Mutating a nanobody against the whiE ABM domain

The target was the ABM domain of the 42.8 kDa protein in the whiE locus of Streptomyces coelicolor: VRVVLMLDVHDGMQQEFLDAYERIRDRVAAVPGHVSDQLCQSLENPTQWLLTSEWESAAPFLAWVNSDEHLDTVEPLATCVRDTHSLRYSVL

The starting nanobody, numbered sequentially along its chain, was: QVQLQESGGGLVQPGGSLRLSCAASGFTVSDYYLSWVRQAPGEGREWVSRISAKRDITYYADSVKGRFTIARDNVKNTLYLLMDSLKSDDTAVYYCARLDFDVEDGRYIVYWGQGTQVTVSS

The predicted pose of the binder on its target:
Amino acid sequence: VRVVLMLDVHDGMQQEFLDAYERIRDRVAAVPGHVSDQLCQSLENPTQWLLTSEWESAAPFLAWVNSDEHLDTVEPLATCVRDTHSLRYSVL
Amino acid sequence: QVQLQESGGGLVQPGGSLRLSCAASGFTVSDYYLSWVRQAPGEGREWVSRISAKRDITYYADSVKGRFTIARDNVKNTLYLLMDSLKSDDTAVYYCARLDFDVEDGRYIVYWGQGTQVTVSS
């Protein structure tokens, strides 16, 4: 499963957001079923970011997002953003 | 409508104690992941403590571990932060927060209170 998280980061919080991502990325990489992630910033609009991740299947991803650890881990990122939206895809 | 209202802040001497309260309306405190976050003057927000939904599993930042206790009262629908052994570094505005993830929309939502000021004067 590929998860594409689109983020709109508050004006003036781009560095805080990047610092928060760097602090938590190893913790996310250790989650069962997590394969990889990549953080991207829009070339056209610097407040628009993309966090794409791959998971072995939907089950471990759903276990992660429903876990107590999920919100504890992502709180520093979530407080930097105005809005988020994610899309989930099967990998063929 | 989800609302959070903090109270119990004030001026206290170093080594003193305070109990902060966060009265919740529009939701049941036992059903949600709740936290205390503080902001010192001129600084970013710093996570302080968190309590899990349902099971009362608690987490603390290293800077407050052993001195602060998070708790909730399901009868009063209120989250507490008991602060002991206060230091000048604890001076900040303290916010109660609810962080949600909406799985269907893939969206994070943060509900903040207004904050309550804690001042530890030396």
């Amino acid at each position: 499963v590929r998860v594409v998280l689109m983020l709109d980061v508050h004006d003036g919080m781009q560095q805080e957001f990047l610092d928060a991502y760097e602090r938590i990325r190893d913790r996310v990489a250790a989650v069962p079923g997590h394969v990889s992630d990549q953080l991207c910033q829009s070339l056209e609009n610097p407040t628009q970011w993309l966090l794409t991740s791959e998971w072995e299947s939907a089950a471990p991803f759903l276990a992660w997002v429903n876990s107590d650890e999920h919100l504890d881990t992502v709180e520093p990122l979530a407080t930097c953003v105005r809005d988020t939206h994610s899309l989930r895809y099967s990998v063929l | 409508q989800v609302q959070l209202q903090e109270s119990g802040g004030g001026l206290v001497q170093p080594g003193g104690s305070l109990r902060l309260s966060c009265a919740a309306s529009g939701f049941t405190v036992s059903d949600y992941y709740l936290s205390w976050v503080r902001q010192a003057p001129g600084e970013g927000r710093e996570w302080v403590s968190r309590i899990s939904a349902k099971r009362d599993i608690t987490y603390y930042a290293d800077s407050v571990k052993g001195r602060f206790t998070i708790a909730r009262d399901n009868v009063k629908n209120t989250l507490y932060l008991l602060m002991d052994s206060l230091k000048s570094d604890d001076t900040a505005v303290y916010y109660c927060a609810r962080l949600d993830f909406d799985v269907e929309d893939g969206r994070y939502i943060v509900y903040w209170g207004q904050g309550t000021q804690v001042t530890v004067s030396s």

All structures here were predicted, and every outcome came from scoring their interfaces, so nothing was measured.

Candidate 1. F101M+G106Y was a poorer predicted binder than the start. In the binder's CDR3, Phe101 had rested against target Val65 and His70, while Gly106 made a backbone-to-backbone hydrogen bond with target Ser86. The mutant could not be placed reliably, so either the lost ring or the bulk replacing glycine may have been responsible.

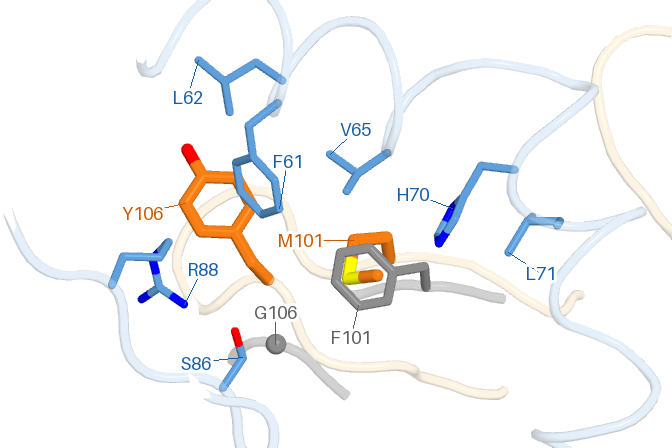
G106Y and F101M near target Val65, His70 and Ser86, with old side chains gray, new ones orange and target residues blue. Throughout, dashed lines are the polar contacts of just the one model drawn; a bond that most other predictions lack is treated as absent in the text.

Candidate 2. S52R+F101Y+V103L+D105E came out ahead in the prediction and became the parent sequence. In CDR2, Arg52 formed salt bridges with target Asp68 and Asp72, where serine had lacked a steady partner. Tyr101 kept the phenylalanine's contacts, position 103 shifted from target Val65 to Leu62, and Glu105 remained peripheral. Binder Tyr33 and Arg50 also gained hydrogen bonds to Asp72. Charge pairing was a plausible cause, although no mutation was isolated.

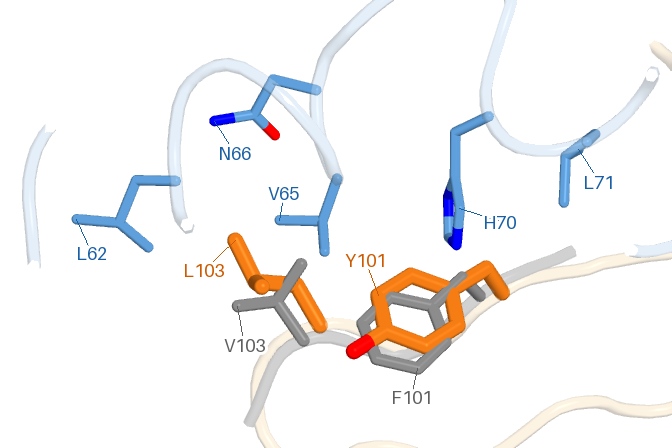
F101Y and V103L beside target Leu62, Val65 and His70.

Candidate 3. L99I was level with the parent sequence by the score and was not kept. This CDR3 leucine had touched target Leu71, Glu75 and Ala78, whereas isoleucine reached only Glu75. A new contact between framework Arg45 and target Met13 may have offset the loss.

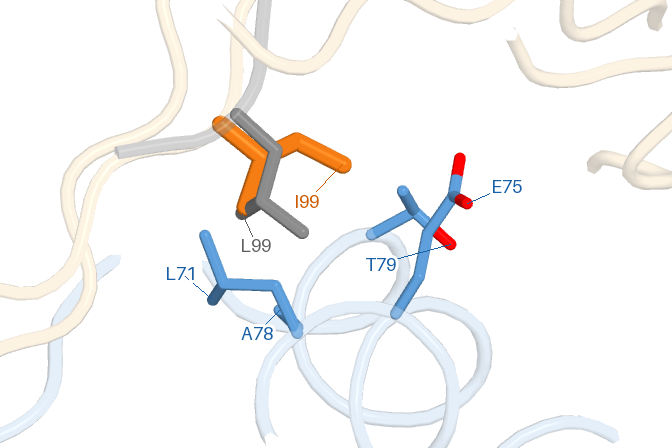
L99I with target Leu71, Glu75 and Ala78.

Candidate 4. S30G left the prediction essentially unchanged and was set aside. Neither serine nor glycine at this CDR1 position engaged the target consistently, and a new backbone hydrogen bond from binder Glu105 to target His85 brought no evident benefit.

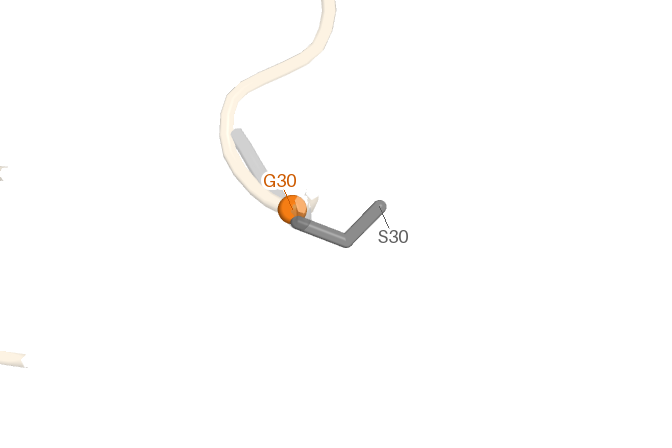
S30G, with no target residue near enough to draw.

Candidate 5. S35H+Y101F was predicted to destabilize the complex. Ser35 in CDR1 had hydrogen-bonded to target Glu75, and Tyr101 had lain against target Val65 and His70. No dependable pose emerged. Since the starting design had accommodated Phe101, suspicion fell more on the histidine, perhaps too large for the serine's place.

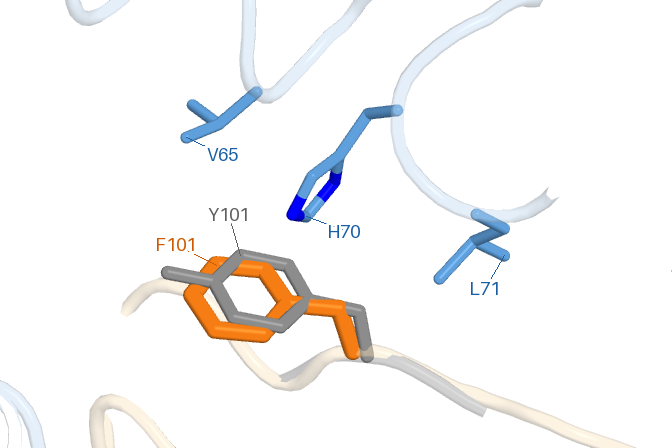
Y101F beside target Val65, His70 and Leu71.

Candidate 6. R50E+Y59L was inferior by the score. In CDR2, Arg50 had formed salt bridges with target Asp72 and Glu75, despite lying near target Arg27, and Tyr59 had hydrogen-bonded to Asp72. The mutant's placement was uncertain, but a glutamate facing two carboxylates would probably be repelled.

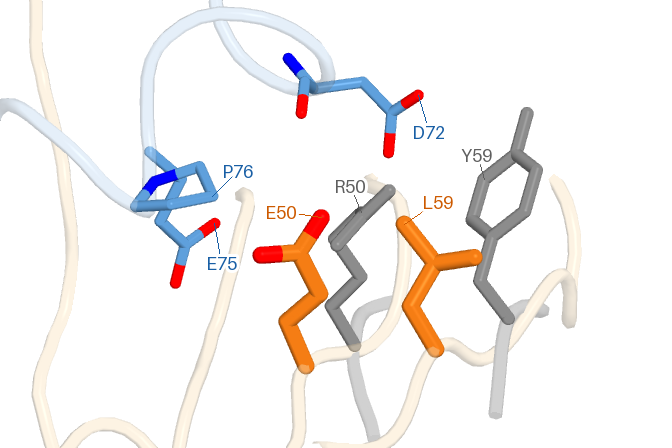
R50E and Y59L with target Asp72, Glu75 and Pro76.

Candidate 7. G106L+Y108N came out far behind in the prediction. Tyr108 in CDR3 had nestled among target Leu5, His70, Leu71, Val74, Ala78 and Thr84, hydrogen-bonding to His70 and, through its backbone, to Thr84. No convincing complex was modelled. Small, polar asparagine probably could not fill that largely hydrophobic site, and leucine may have disturbed the pairing of Gly106 with target Ser86.

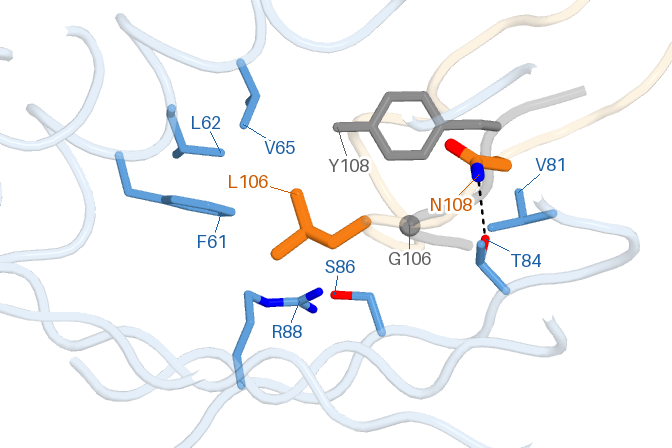
Y108N and G106L near target Phe61, Thr84 and Ser86.

Candidate 8. L99F scored about the same as the parent sequence, which was retained. The ring added target Val74 to the leucine's contacts. Binder Leu103 gained a backbone hydrogen bond to target Arg88, while binder Arg50 lost one to the backbone of target Asp72. There seemed to be room for a larger hydrophobe but no reward for it.

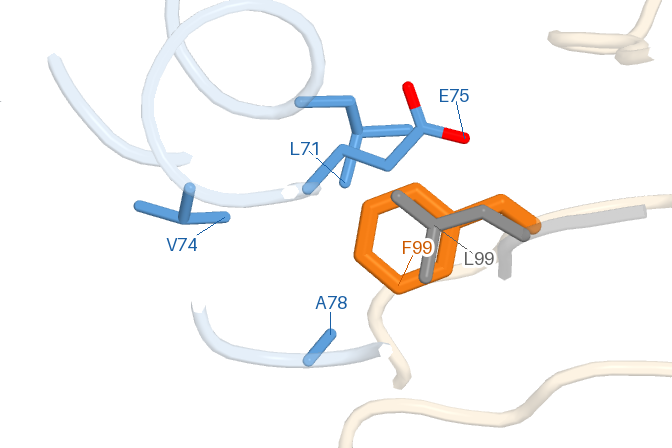
L99F among target Leu71, Val74, Glu75 and Ala78.

Candidate 9. Y33T+L103S gave a poorer predicted binder. Tyr33 in CDR1 had lain along the target helix at Leu71, Asp72 and Glu75, hydrogen-bonding to both acids, and Leu103 had touched target Leu62. Shortening both side chains presumably removed packing, but without a trustworthy pose the blame could not be divided.

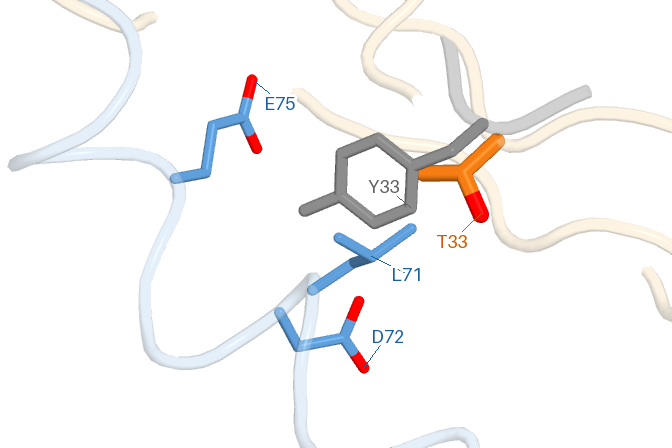
Y33T beside target Leu71, Asp72 and Glu75.

Candidate 10. Y33I+Y108L was predicted to destabilize the complex severely. Both binder tyrosines had contacted target Leu71 and made hydrogen bonds nearby, and the mutant found no reliable orientation. The replacements were hydrophobic, which suggested that greasiness alone could not stand in for an aromatic side chain at one or both positions.

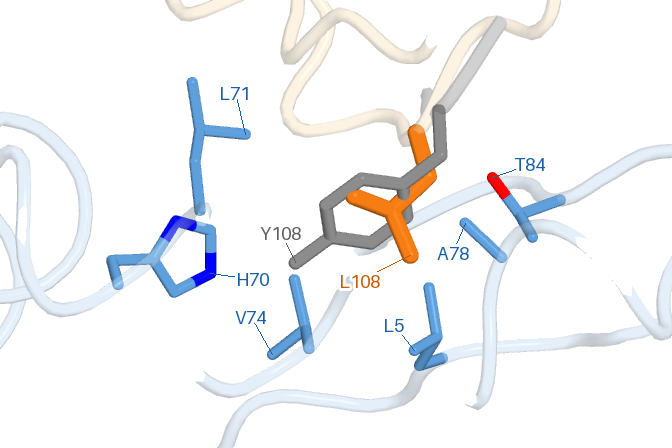
Y108L among target Leu5, His70, Leu71, Val74, Ala78 and Thr84.

Candidate 11. R52K+Y101F+E104T+G106D was far inferior by the score. In the parent sequence, Arg52 had paired with target Asp68 and Asp72, Tyr101 had met Val65 and His70, and the backbones of Glu104 and Gly106 had bonded to target Arg88 and Ser86, respectively. The new contacts could not be established. Losing the glycine may have distorted the loop, though any of the four mutations could have contributed.

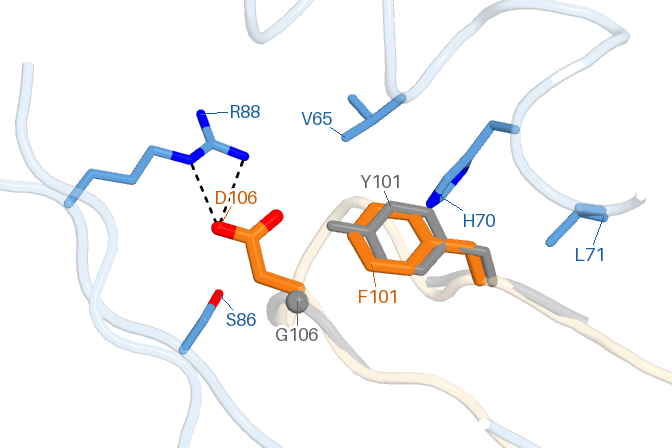
G106D and Y101F near target Val65, His70, Ser86 and Arg88.

Candidate 12. Y59A came out far ahead in the prediction and became the parent sequence. Alanine gave up the tyrosine's packing and hydrogen bond with target Asp72, and binder Arg50 lost its bond to that residue's backbone and its salt bridge with target Glu75. Meanwhile, binder Arg45 gained a hydrogen bond to the backbone of target Thr79, and binder Arg107 met target Thr84. Trimming CDR2 may have let the nanobody settle differently, but the contacts did not explain so large a gain.

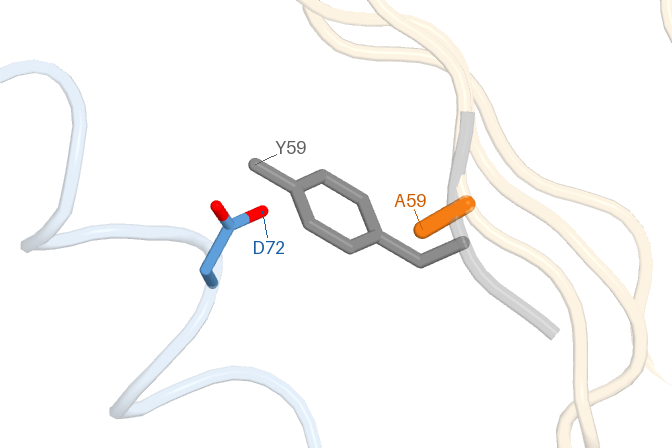
Y59A beside target Asp72.

Candidate 13. Y33F made no appreciable difference to the score and was not adopted. Phenylalanine preserved the packing against target Leu71, Asp72 and Glu75 while losing both hydrogen bonds, implying that the ring mattered more than the hydroxyl.

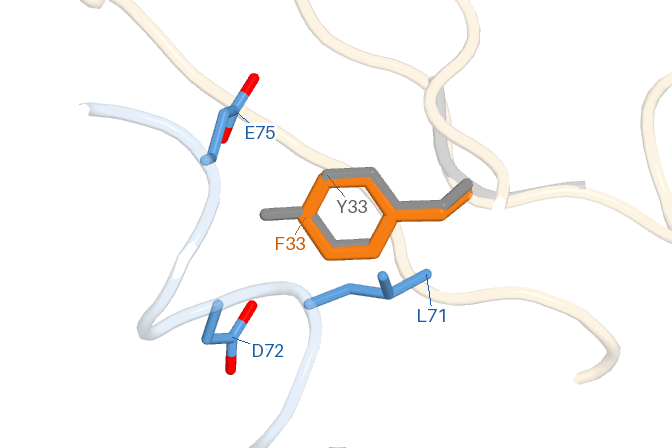
Y33F with target Leu71, Asp72 and Glu75.

Candidate 14. R52N+Y101H+L103E+Y108S was a much poorer predicted binder. It removed the charge facing target Asp68 and Asp72 and put more polar side chains at three CDR3 positions that had covered target Leu62, Val65, Leu71 and Val74. With no credible pose, a combined loss of charge pairing and hydrophobic burial could only be inferred.

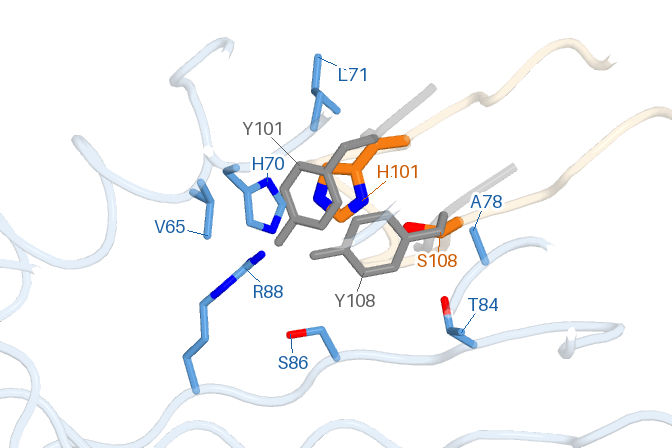
Y108S and Y101H near target Val65, His70, Leu71 and Thr84.

Candidate 15. L103Q roughly tied with the parent sequence in the prediction, and leucine stayed. The contact with target Leu62 gave way to a backbone hydrogen bond with target Arg88. Such a bond requires no particular side chain, and the position appeared fairly tolerant.

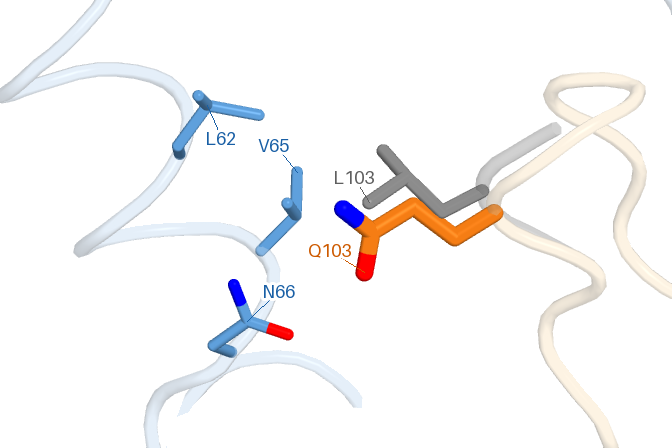
L103Q beside target Leu62, Val65 and Asn66.

Candidate 16. R55K+L99I was predicted to stabilize the complex, and both mutations were carried forward. Lys55 in CDR2 made a salt bridge with target Asp68, whereas arginine had made no lasting contact. Ile99 again touched only target Glu75, against which binder Tyr33 no longer packed. L99I alone had been neutral in an earlier parent sequence, so the lysine was the likelier contributor, though it was never tested separately.

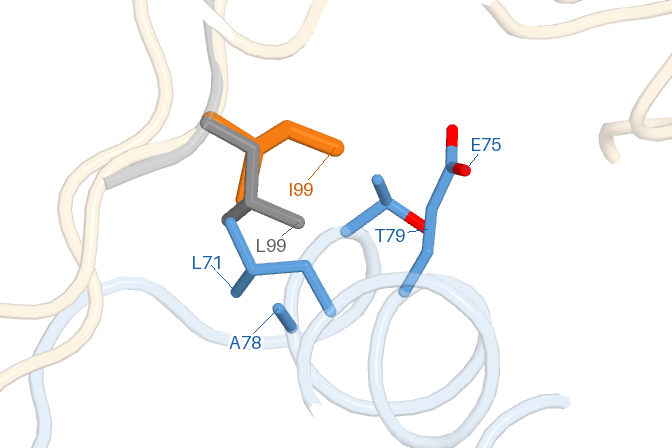
L99I near target Leu71, Glu75, Ala78 and Thr79.

Candidate 17. Y33I+R52P+L103R+R107Y fell far behind the new parent sequence in the prediction. It removed the Tyr33 ring, the leucine touching target Leu62, and the arginines that had paired with target Asp68 and Asp72 (Arg52) and Asp83 (Arg107). Proline may also have strained CDR2, but the modelled complex was too uncertain to separate these effects.

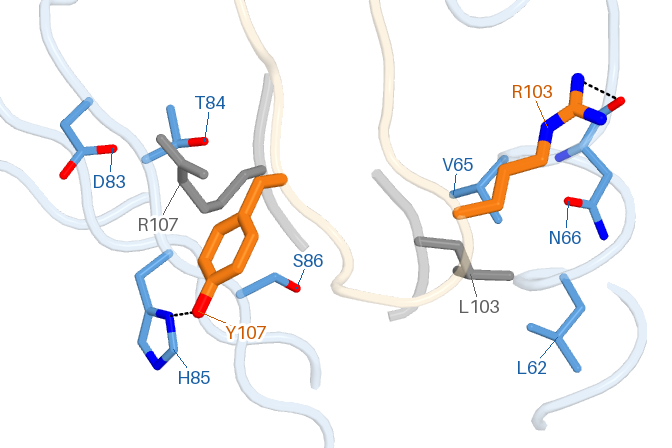
L103R and R107Y near target Leu62, Asp83 and Thr84.

Candidate 18. R52K was inferior by the score and was dropped. Lysine kept the salt bridge with target Asp72 but exchanged arginine's packing and salt bridge at target Asp68 for a hydrogen bond to that residue's backbone. Positive charge alone was apparently insufficient, probably because the broad guanidinium group could span both acids.

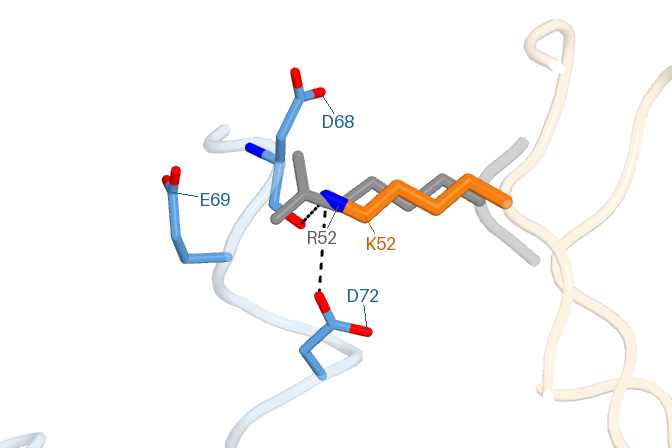
R52K beside target Asp68, Glu69 and Asp72.

The best design was candidate 16, a far better predicted binder than the start, with a confidently modelled interface. It carried S52R+R55K+Y59A+L99I+F101Y+V103L+D105E in this sequence: QVQLQESGGGLVQPGGSLRLSCAASGFTVSDYYLSWVRQAPGEGREWVSRIRAKKDITAYADSVKGRFTIARDNVKNTLYLLMDSLKSDDTAVYYCARIDYDLEEGRYIVYWGQGTQVTVSS

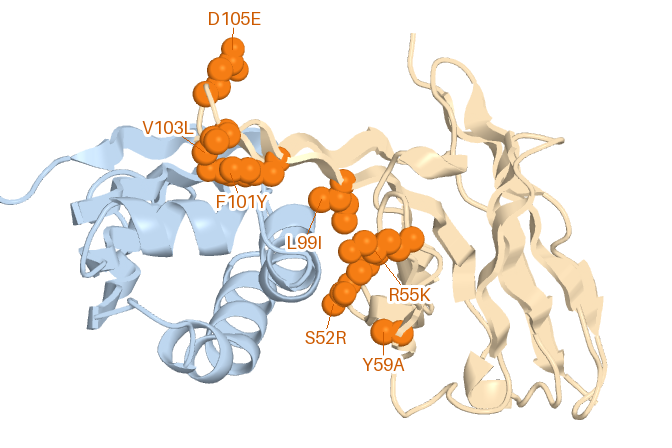
The whole final complex, with the target pale blue, the binder pale orange and side chains that differ from the start as orange spheres.

Overall, the predictions favored positive charge opposite the target's Asp68 and Asp72, supplied by binder Arg50, Arg52 and Lys55, with the clearest evidence for arginine at 52. They also favored small alanine over tyrosine at 59, even at the cost of a hydrogen bond. Aromatic rings carried much of the packing: tyrosine or phenylalanine at 33 against target Leu71, either ring at 101 against target Val65 and His70, and Tyr108 among target His70, Leu71, Val74 and Ala78. Binder Gly106 and Arg107 held the target strand at Ser86 and Asp83, while binder Ser35 bonded to target Glu75.

Binder positions 30 and 103 each tolerated the single mutation tried, and 99 accepted leucine, isoleucine or phenylalanine. The predictions disfavored candidates that lost a ring at 33, 101 or 108, replaced Gly106, enlarged Ser35 or reversed the charge at 50. Those mutations always came with others, so each warning remained an inference.